A lysine juts from a helix of bacterial dihydroneopterin aldolase/epimerase, offering a binder both a long hydrocarbon stem to lean on and a charged tip to pair with. Around it lie a leucine, an arginine, some alanines and several acidic residues. This is the site for our binder, a nanobody of 113 residues.

The target sequence: MLADHWCASVDATIQLRTGCNPLEKHGPQAVLVHADAWAPMDAVADPHDIRQVVDYEVIFLAIRKLEANAHCECLESSILEVMDAIFGMSIVSSAFVSMHKPHVYNGQGTPAISLSLTREQWQKTKR

The starting nanobody: QVQLQESGGGLVQPGGSLRLSCAASGTTRSIKSMGWYRQAPGKERELVASIIGDSYIDYAESVEGRFTISRDNVKNTLYLQMNSLKPEDTAMYYCRDWLYDSWGQGTQVTVSS

Predicted structure:
């Protein structure tokens, strides 16, 4: 947990076309998504102004947009899309995104992937 | 409830350009998340371009570099500038809003000589 930062968080369940297993290629599956976006307290000049805070609706809509994508075998690319939307908010200094597949093994195991990035690290992923 | 109306489709020769518009009505809020889909005959509807928030823009690989999505927040209007059009771009084009889960009726784009 970052001290002296605001954190905007979203939890969402979406239907995502993902996975490399033959069982996963029959259609979309439920994926649990959690996202945190952190902004320094002094970067929020007026917390009463929605334009100056971390907008969790943007985070949610980026997660929801993933349902429109063609099948992608790896969750990692989906995580990076959400990161791009989060860091599109200039006040965000760091973010965390995780994705879980609760049903892919009939409840016998729940694979998950997560990523934490600072803005500097995120900028390196763009090249 | 949000209503979406597309316009700007038509018949154009290969290499030509069109500019699609999608006007949103029924809300006074700026719509933060919109996209363009297309559906060619015999194919599923596919996402072509999207804009989320102020600055997150994504394109399908097949149109990247040729199409440009933009939005006028004052008019609540989404645009798709389509350049270097190819016959495979022939499709019905639809706009979508993700927040209200609304779709337009579509506008036909036909690229042929």
């Amino acid at each position: 947990m970052l001290a002296d930062h605001w954190c905007a968080s979203v939890d969402a369940t979406i239907q995502l076309r993902t996975g490399c297993n033959p069982l996963e290629k029959h259609g979309p599956q439920a994926v649990l998504v959690h996202a945190d976006a952190w902004a320094p307290m002094d970067a929020v000049a007026d917390p009463h102004d929605i334009r100056q805070v971390v907008d969790y609706e943007v985070i949610f809509l980026a997660i929801r947009k993933l349902e429109a994508n063609a099948h992608c075998e790896c969750l990692e690319s989906s995580i990076l899309e959400v990161m791009d939307a989060i860091f599109g908010m200039s006040i965000v200094s760091s973010a965390f995104v995780s994705m879980h597949k609760p049903h892919v093994y009939n409840g016998q195991g729940t694979p998950a992937i997560s990523l934490s990035l600072t803005r500097e690290q995120w900028q390196k992923t763009k090249r | 409830q949000v209503q979406l109306q597309e316009s700007g489709g038509g018949l154009v020769q290969p290499g030509g350009s069109l500019r699609l518009s999608c006007a949103a009505s029924g809300t006074t809020r700026s719509i933060k998340s919109m996209g363009w889909y297309r559906q060619a005959p015999g194919k599923e509807r596919e996402l072509v371009a999207s804009i989320i928030g102020d600055s997150y823009i994504d394109y399908a690989e097949s149109v990247e570099g040729r199409f440009t999505i933009s939005r006028d927040n004052v008019k609540n209007t989404l645009y798709l500038q389509m350049n270097s059009l190819k016959p495979e771009d022939t499709a019905m084009y639809y706009c979508r809003d993700w927040l209200y889960d609304s779709w337009g009726q579509g506008t036909q784009v036909t690229v042929s000589s």

Every structure and outcome here comes from computation, and none has been confirmed by experiment. Numbering runs sequentially along each chain instead of following an antibody scheme.

At the start, which is our initial running best, the nanobody's CDR1 loop forms salt bridges with the target's Asp55 and Glu57. In CDR2, Ile52 rests on target Leu61, Ala62 and that lysine, Lys65, while Tyr56 lies over target Asp84 and Ala85. In CDR3, Trp98 and Leu99 cover the target helix between Glu57 and Lys65.

The first design swaps Trp98 to Tyr in CDR3, which on this prediction would make binding stronger. The tryptophan lies against target Arg64 and Lys65. The tyrosine lies against Leu61 and Lys65 and keeps the backbone hydrogen bond to Arg64. Binder Leu47 and Ser50 now reach Lys65 too, and binder Ile52 reaches target Val58, although the nanobody loses its Lys32 salt bridges and Tyr56 hydrogen bond. A smaller ring may let the neighbors settle closer to the helix. Tyr98 is carried forward.

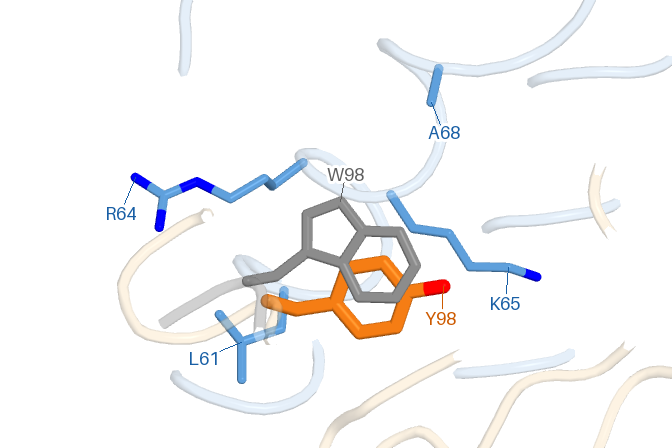
Trp98 to Tyr, with the old side chain in gray, the new one in orange, and target Leu61, Arg64, Lys65 and Ala68 in blue. Only one of the repeated predictions is pictured each time, with dashes for its possible hydrogen bonds; the text goes by what most predictions agree on, which may be fewer bonds.

Predicted affinity for the Lys32 to Arg variant stays about the same. In the running best, this CDR1 lysine has no lasting partner, whereas arginine forms a salt bridge with target Asp55. Meanwhile, binder Arg96 loses its hydrogen bond to the backbone of target Lys65, so gain and loss may cancel. Lys32 stays.

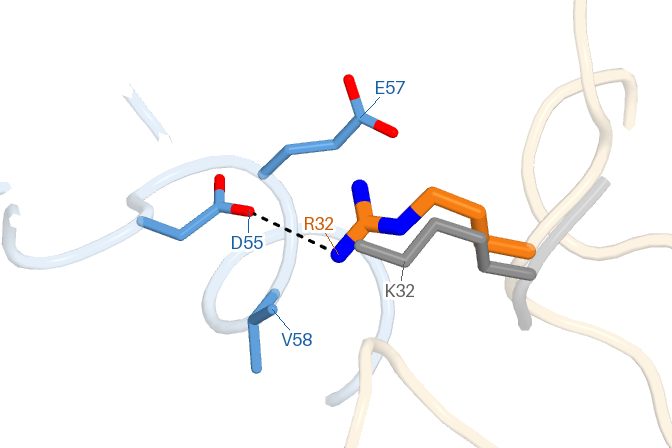
Lys32 to Arg, beside target Asp55, Glu57 and Val58.

The Arg96 to Glu variant is expected to bind far less strongly. In CDR3, Arg96 donates hydrogen bonds to the backbone of target Arg64 and Lys65. With glutamate, the nanobody cannot be placed reliably on the target. A likely reason is that a carboxylate cannot donate those bonds and brings negative charge toward target Glu67. The swap is dropped.

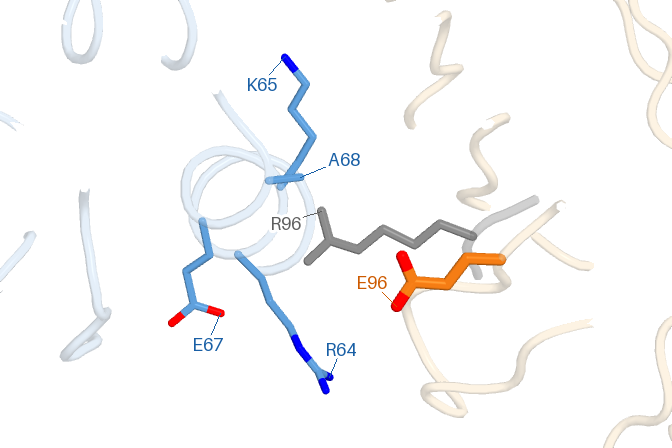
Arg96 to Glu, with target Arg64, Lys65, Glu67 and Ala68.

Introduce Tyr98 to Ile and Asp101 to Thr, both in CDR3, and what you get is a steep decline in predicted binding. Isoleucine still touches target Leu61 and Lys65, but binder positions 98 and 99 lose their backbone hydrogen bonds to target Arg64. Threonine also gives up the aspartate's contact with that arginine. Renewed salt bridges from binder Lys32 do not compensate. The looser hold on Arg64 may be the cause, though neither swap can be blamed alone, and neither is kept.

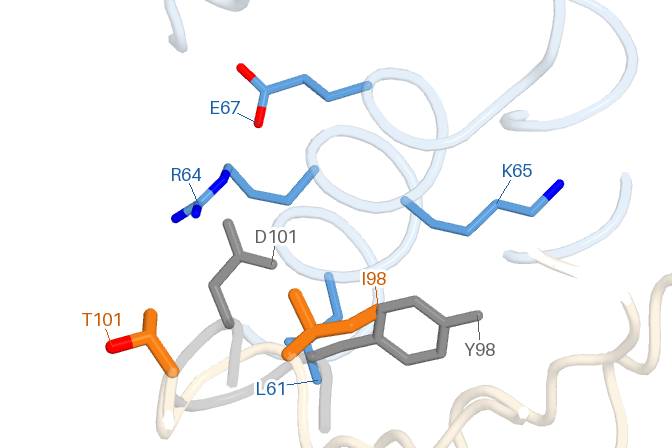
Tyr98 to Ile and Asp101 to Thr, with target Leu61, Arg64, Lys65 and Glu67.

So, Tyr98 to Asp plus Asp101 to Glu versus the running best: the variant is predicted to bind much more weakly. No trustworthy complex emerges, so only the old contacts can guide us. A short acid replaces the ring that covers target Leu61 and Lys65, and position 101 stays negative near target Glu67. Either could be unfavorable, and both swaps are discarded.

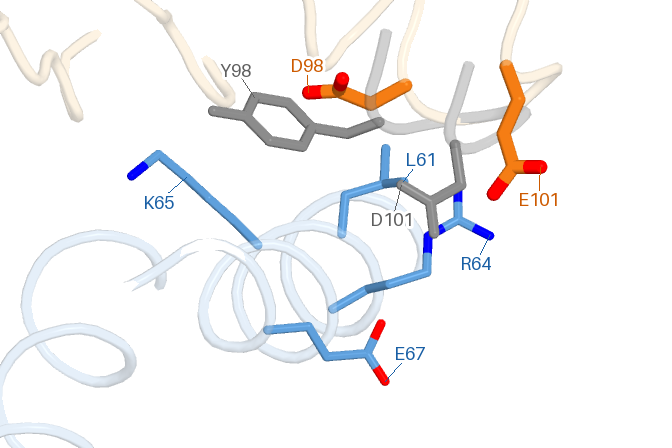
Tyr98 to Asp and Asp101 to Glu, with target Leu61, Arg64, Lys65 and Glu67.

On this prediction, Ser30 to Ile in CDR1 would make binding far weaker. The serine has no consistent contact with the target, yet with isoleucine the nanobody's placement becomes uncertain. The contacts do not explain this, though a change in loop shape is conceivable. Ser30 remains.

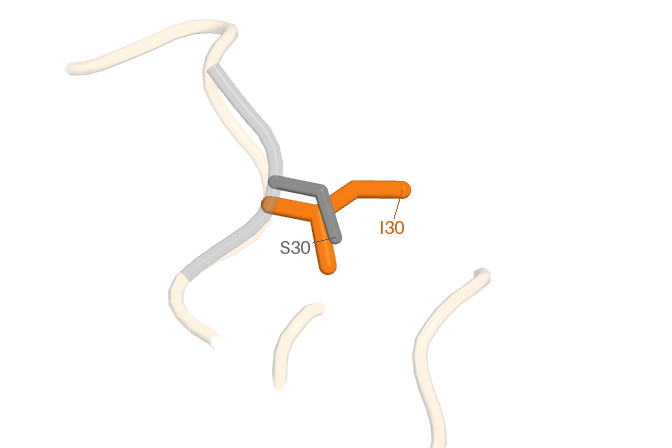
Ser30 to Ile, with no target residue near enough to draw.

Predicted affinity for the Asp54 to Pro variant goes down. This CDR2 aspartate holds nothing on the target, and proline adds a contact with target Met89. However, binder Ile52 comes off target Val58, and binder Arg96 loses its bond to the backbone of target Lys65. Proline restricts the backbone and may shift the loop at its neighbors' expense. The running best is unchanged.

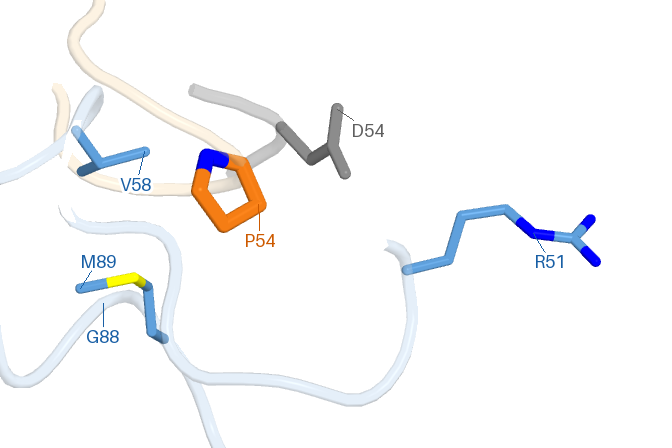
Asp54 to Pro, near target Arg51, Val58, Gly88 and Met89.

The variant with Ser55 to Ala in CDR2 and Leu99 to Gln in CDR3 is expected to bind much less strongly. In the running best, Ser55 hydrogen-bonds to the backbone of target Gly88, and the Leu99 backbone bonds to target Arg64. The variant has no dependable docked arrangement. It removes a hydroxyl at one position and adds polarity at the other, and this design cannot separate those effects. Neither swap survives.

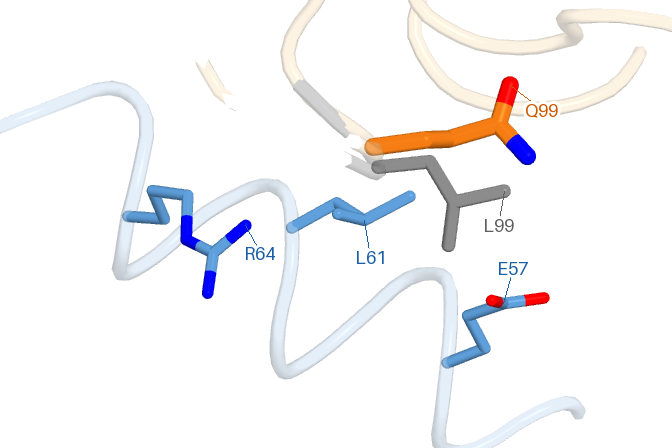
Leu99 to Gln from the paired swap, with target Glu57, Leu61 and Arg64.

Introduce Leu99 to Gln alone and what you get is a large decline in modelled binding, again without a credible complex. This swap is therefore enough to account for the previous result, leaving the effect of Ser55 to Ala unknown. Glutamine could make the same backbone bond to target Arg64, so the trouble is more plausibly its polar amide near target Leu61. The leucine is retained.

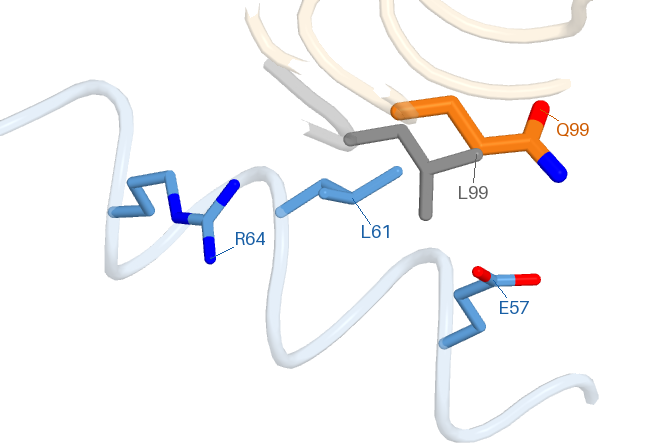
Leu99 to Gln, with target Glu57, Leu61 and Arg64.

Now Ser33 to Gly in CDR1 plus Leu99 to Tyr versus the running best: the variant is predicted to bind tighter. Position 33 only grazes target Leu61 before and after. Tyr99 keeps the backbone bond to target Arg64 and lays its ring against Phe60 and Leu61. Elsewhere, binder Lys32 regains target Asp55, binder Arg96 trades its bond to target Lys65 for contact with Ala68, and binder Glu44 loses a salt bridge to target Arg17. The added hydrophobic cover is a tempting explanation, but the glycine may contribute. Both swaps are carried forward.

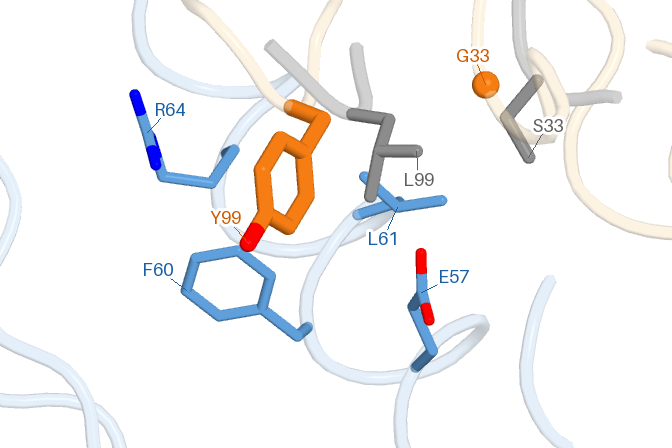
Leu99 to Tyr and Ser33 to Gly, with target Glu57, Phe60, Leu61 and Arg64.

On this prediction, Ile52 to Leu with Gly53 to Arg, both in CDR2, would leave binding much as it is. Where glycine merely brushes target Val58, arginine stretches along Val58 and Leu61 and forms salt bridges with Asp55 and Glu57. Leucine keeps target Leu61 and Ala62 but misses Val58 and Lys65. Binder Lys32 also loses target Asp55, and binder Ser55 loses target Gly88. The design seems to trade old contacts for new, and it is not adopted.

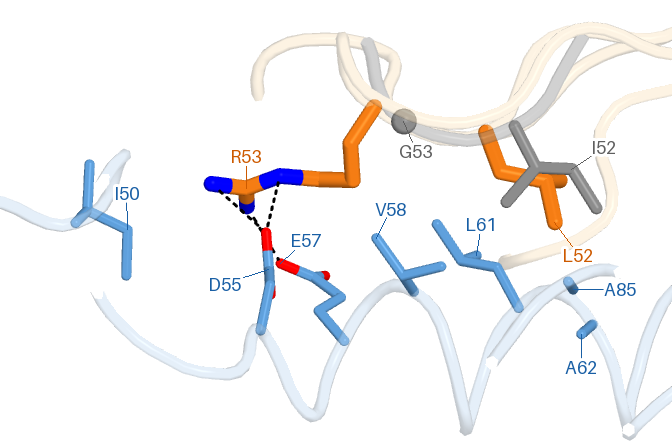
Ile52 to Leu and Gly53 to Arg, with target residues including Asp55, Glu57, Val58, Leu61 and Ala62.

Predicted affinity for the Ser50 to Ile variant falls sharply. Either side chain at this CDR2 position touches target Lys65, and the only contact lost is between framework Trp103 and target Ala68. That hardly explains so large a drop, although isoleucine's branch next to the backbone may fit awkwardly here. Ser50 stays.

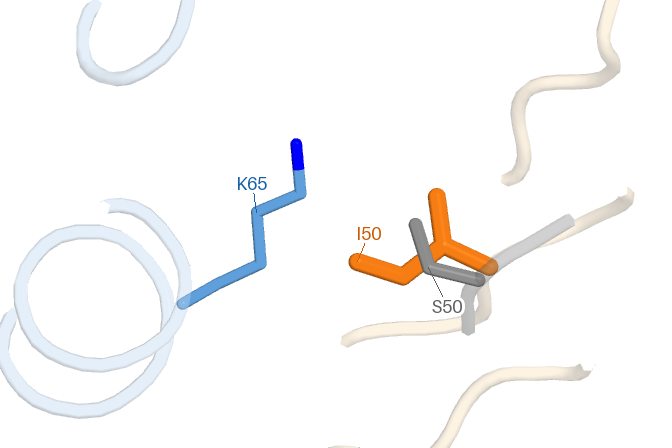
Ser50 to Ile, next to target Lys65.

The Tyr56 to Lys variant is expected to bind less strongly. Like the tyrosine, this CDR2 lysine lies on target Asp84 and Ala85, but it forms no salt bridge with the nearby acids. Binder Asp58 loses its bridge to target Lys65 and binder Trp103 leaves target Ala68, while binder Tyr99 picks up target Glu57. This patch may suit a flat ring better than a flexible, charged chain. Tyr56 is kept.

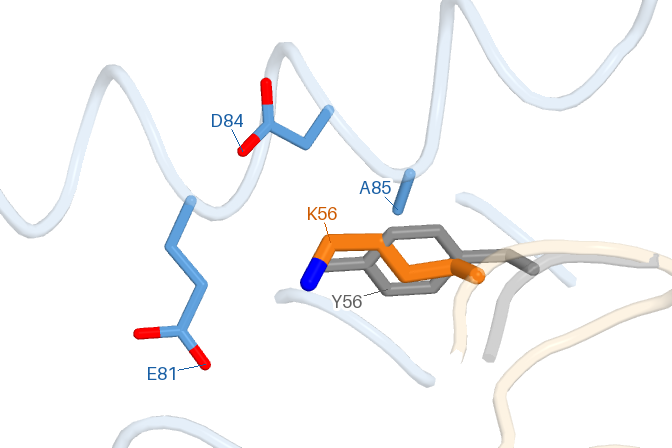
Tyr56 to Lys, with target Glu81, Asp84 and Ala85.

Introduce Gly33 to Ile and Ile52 to Tyr and what you get is a severe decline in computed binding. In the running best, Gly33 skims target Leu61 and Ile52 nestles among target Val58, Leu61, Ala62 and Lys65. The variant finds no convincing position. Enlarging both residues beside the same leucine may overcrowd the interface, though their separate effects are unknown. Both swaps are dropped.

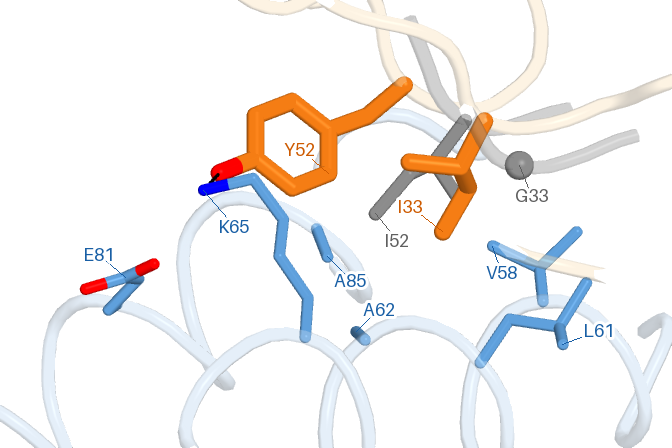
Ile52 to Tyr and Gly33 to Ile, with target residues including Val58, Leu61, Ala62 and Lys65.

So, the Asp101 to Arg variant versus the running best: the variant binds tighter in the prediction. The CDR3 aspartate forms a salt bridge with target Arg64 but sits near the like charge of target Glu67. Arginine reverses this, pairing with Glu67 and lying against Arg64 despite their shared charge. Binder Tyr98 also recovers its backbone bond to Arg64. Arginines can stack when an acid nearby offsets their charge, which may be what helps here. Arg101 joins the running best.

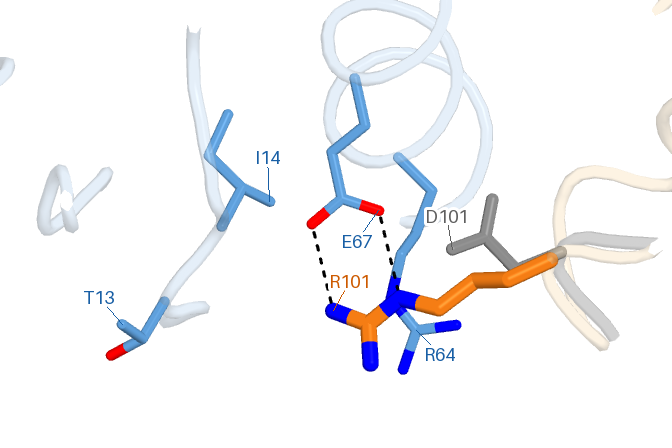
Asp101 to Arg, with target Thr13, Ile14, Arg64 and Glu67.

Against the running best, the Ile52 to Val variant roughly ties on predicted affinity. Valine, a carbon shorter, still covers target Val58, Leu61 and Ala62, but both it and binder Leu47 lose touch with target Lys65. Covering the hydrophobic patch appears to be this position's main job. With no clear gain, Ile52 stays.

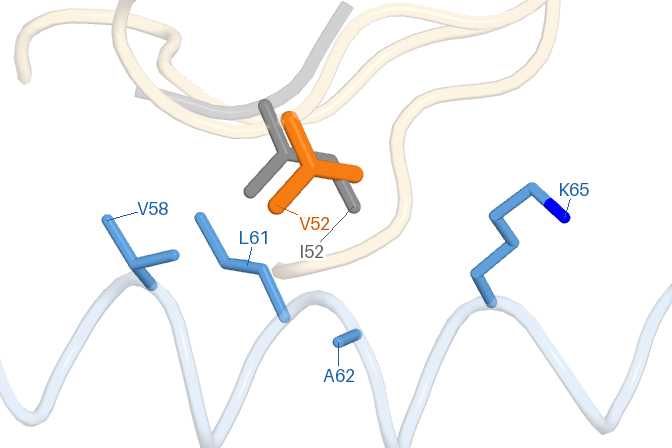
Ile52 to Val, with target Val58, Leu61, Ala62 and Lys65.

On this prediction, Ile52 to Gln with Arg96 to Ser would make binding weaker. Glutamine hydrogen-bonds to the backbone of target Ala62 but abandons Val58, Leu61 and Lys65. Serine loses the arginine's contact with target Ala68, and the salt bridge from binder Asp58 to target Lys65 disappears. Lost packing at either position could be responsible, and neither swap is kept.

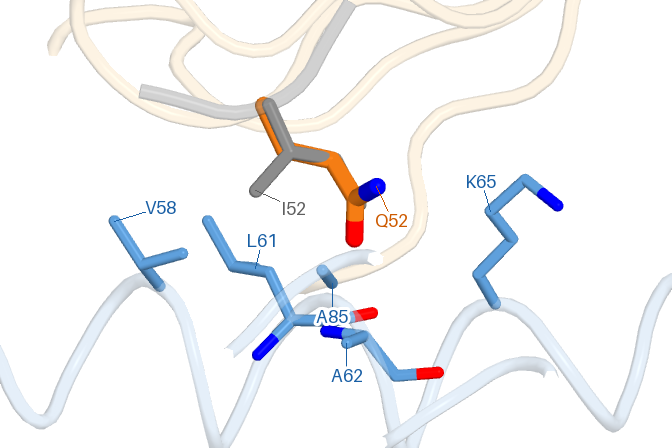
Ile52 to Gln, with target Val58, Leu61, Ala62, Lys65 and Ala85.

Predicted affinity for the Ser50 to Trp variant is about unchanged. Tryptophan keeps the serine's contact with target Lys65 and adds Ala62, while binder Leu47 and Ile52 lose their packing on that lysine and binder Asp58 its salt bridge. The ring may stand in for these neighbors, which suggests that size alone is not isoleucine's problem at this position. The serine remains.

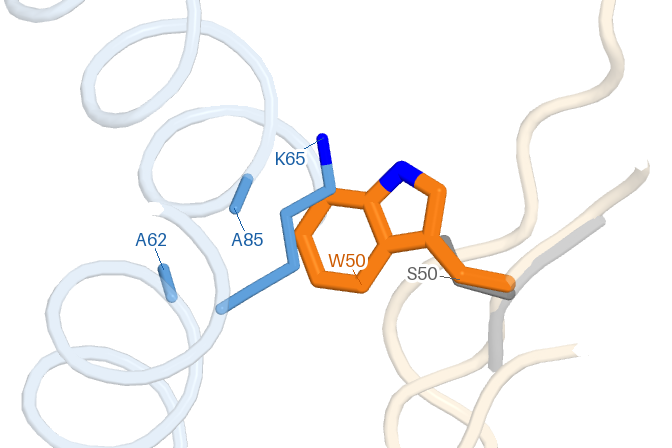
Ser50 to Trp, with target Ala62, Lys65 and Ala85.

The Tyr99 to Val variant is expected to bind less strongly. Valine preserves the backbone bond to target Arg64 but reaches neither Phe60 nor Leu61. Because binder Gly33 is present on both sides of this comparison, it supports a contribution from the tyrosine ring itself. Tyr99 stays.

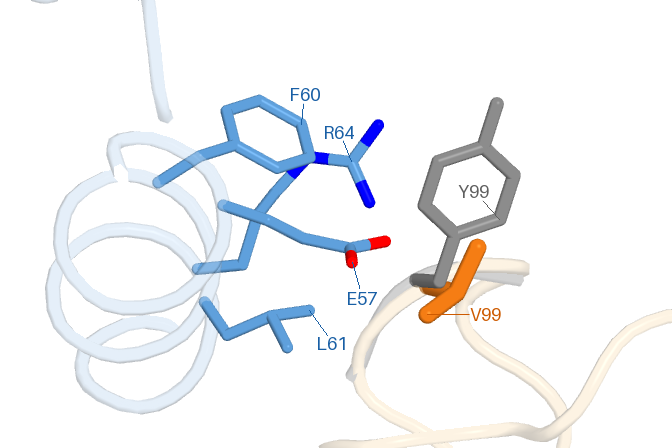
Tyr99 to Val, with target Glu57, Phe60, Leu61 and Arg64.

The best design overall carries Ser33 to Gly, Trp98 to Tyr, Leu99 to Tyr and Asp101 to Arg. Its interface is modelled with confidence, and its predicted binding is far better than that of the start.

Its sequence: QVQLQESGGGLVQPGGSLRLSCAASGTTRSIKGMGWYRQAPGKERELVASIIGDSYIDYAESVEGRFTISRDNVKNTLYLQMNSLKPEDTAMYYCRDYYYRSWGQGTQVTVSS

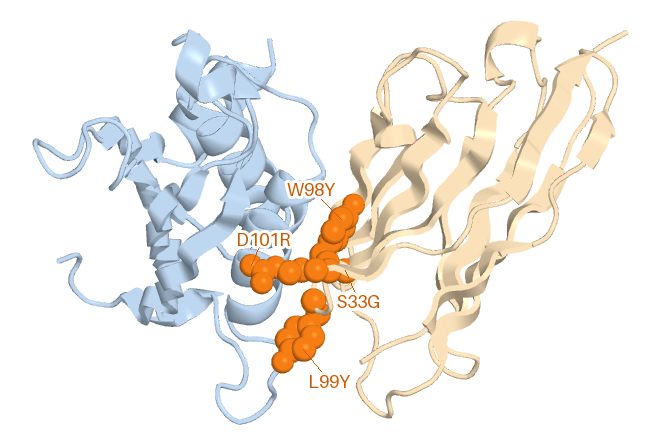
The whole final complex, with the target in pale blue, the binder in pale orange and the side chains that differ from the start as orange spheres.

What does this target want from a binder? The predictions favor close cover of its helix from Glu57 to Ala68, especially by CDR3. That means tyrosine at binder position 98 against target Lys65, an aromatic ring at 99 over target Phe60 and Leu61, and backbone hydrogen bonds from both to target Arg64. They also favor arginine at binder position 96, by target Ala68, and at 101, by target Glu67.

In CDR2, they favor a modest aliphatic side chain at 52, such as isoleucine or valine, on target Val58, Leu61 and Ala62, and tyrosine over lysine at 56, on target Asp84 and Ala85. Binder position 50 accepts serine or tryptophan. Extra salt bridges to target Asp55 and Glu57 bring no net predicted gain in these designs.

On the binder, the predictions argue against an acid at 96, glutamine or a short valine at 99, isoleucine at 30 or 50, and proline at 54. With less certainty, because the swaps come in pairs, they also discourage removing the ring at 98, making 52 polar, or adding bulk at 33 and 52 together.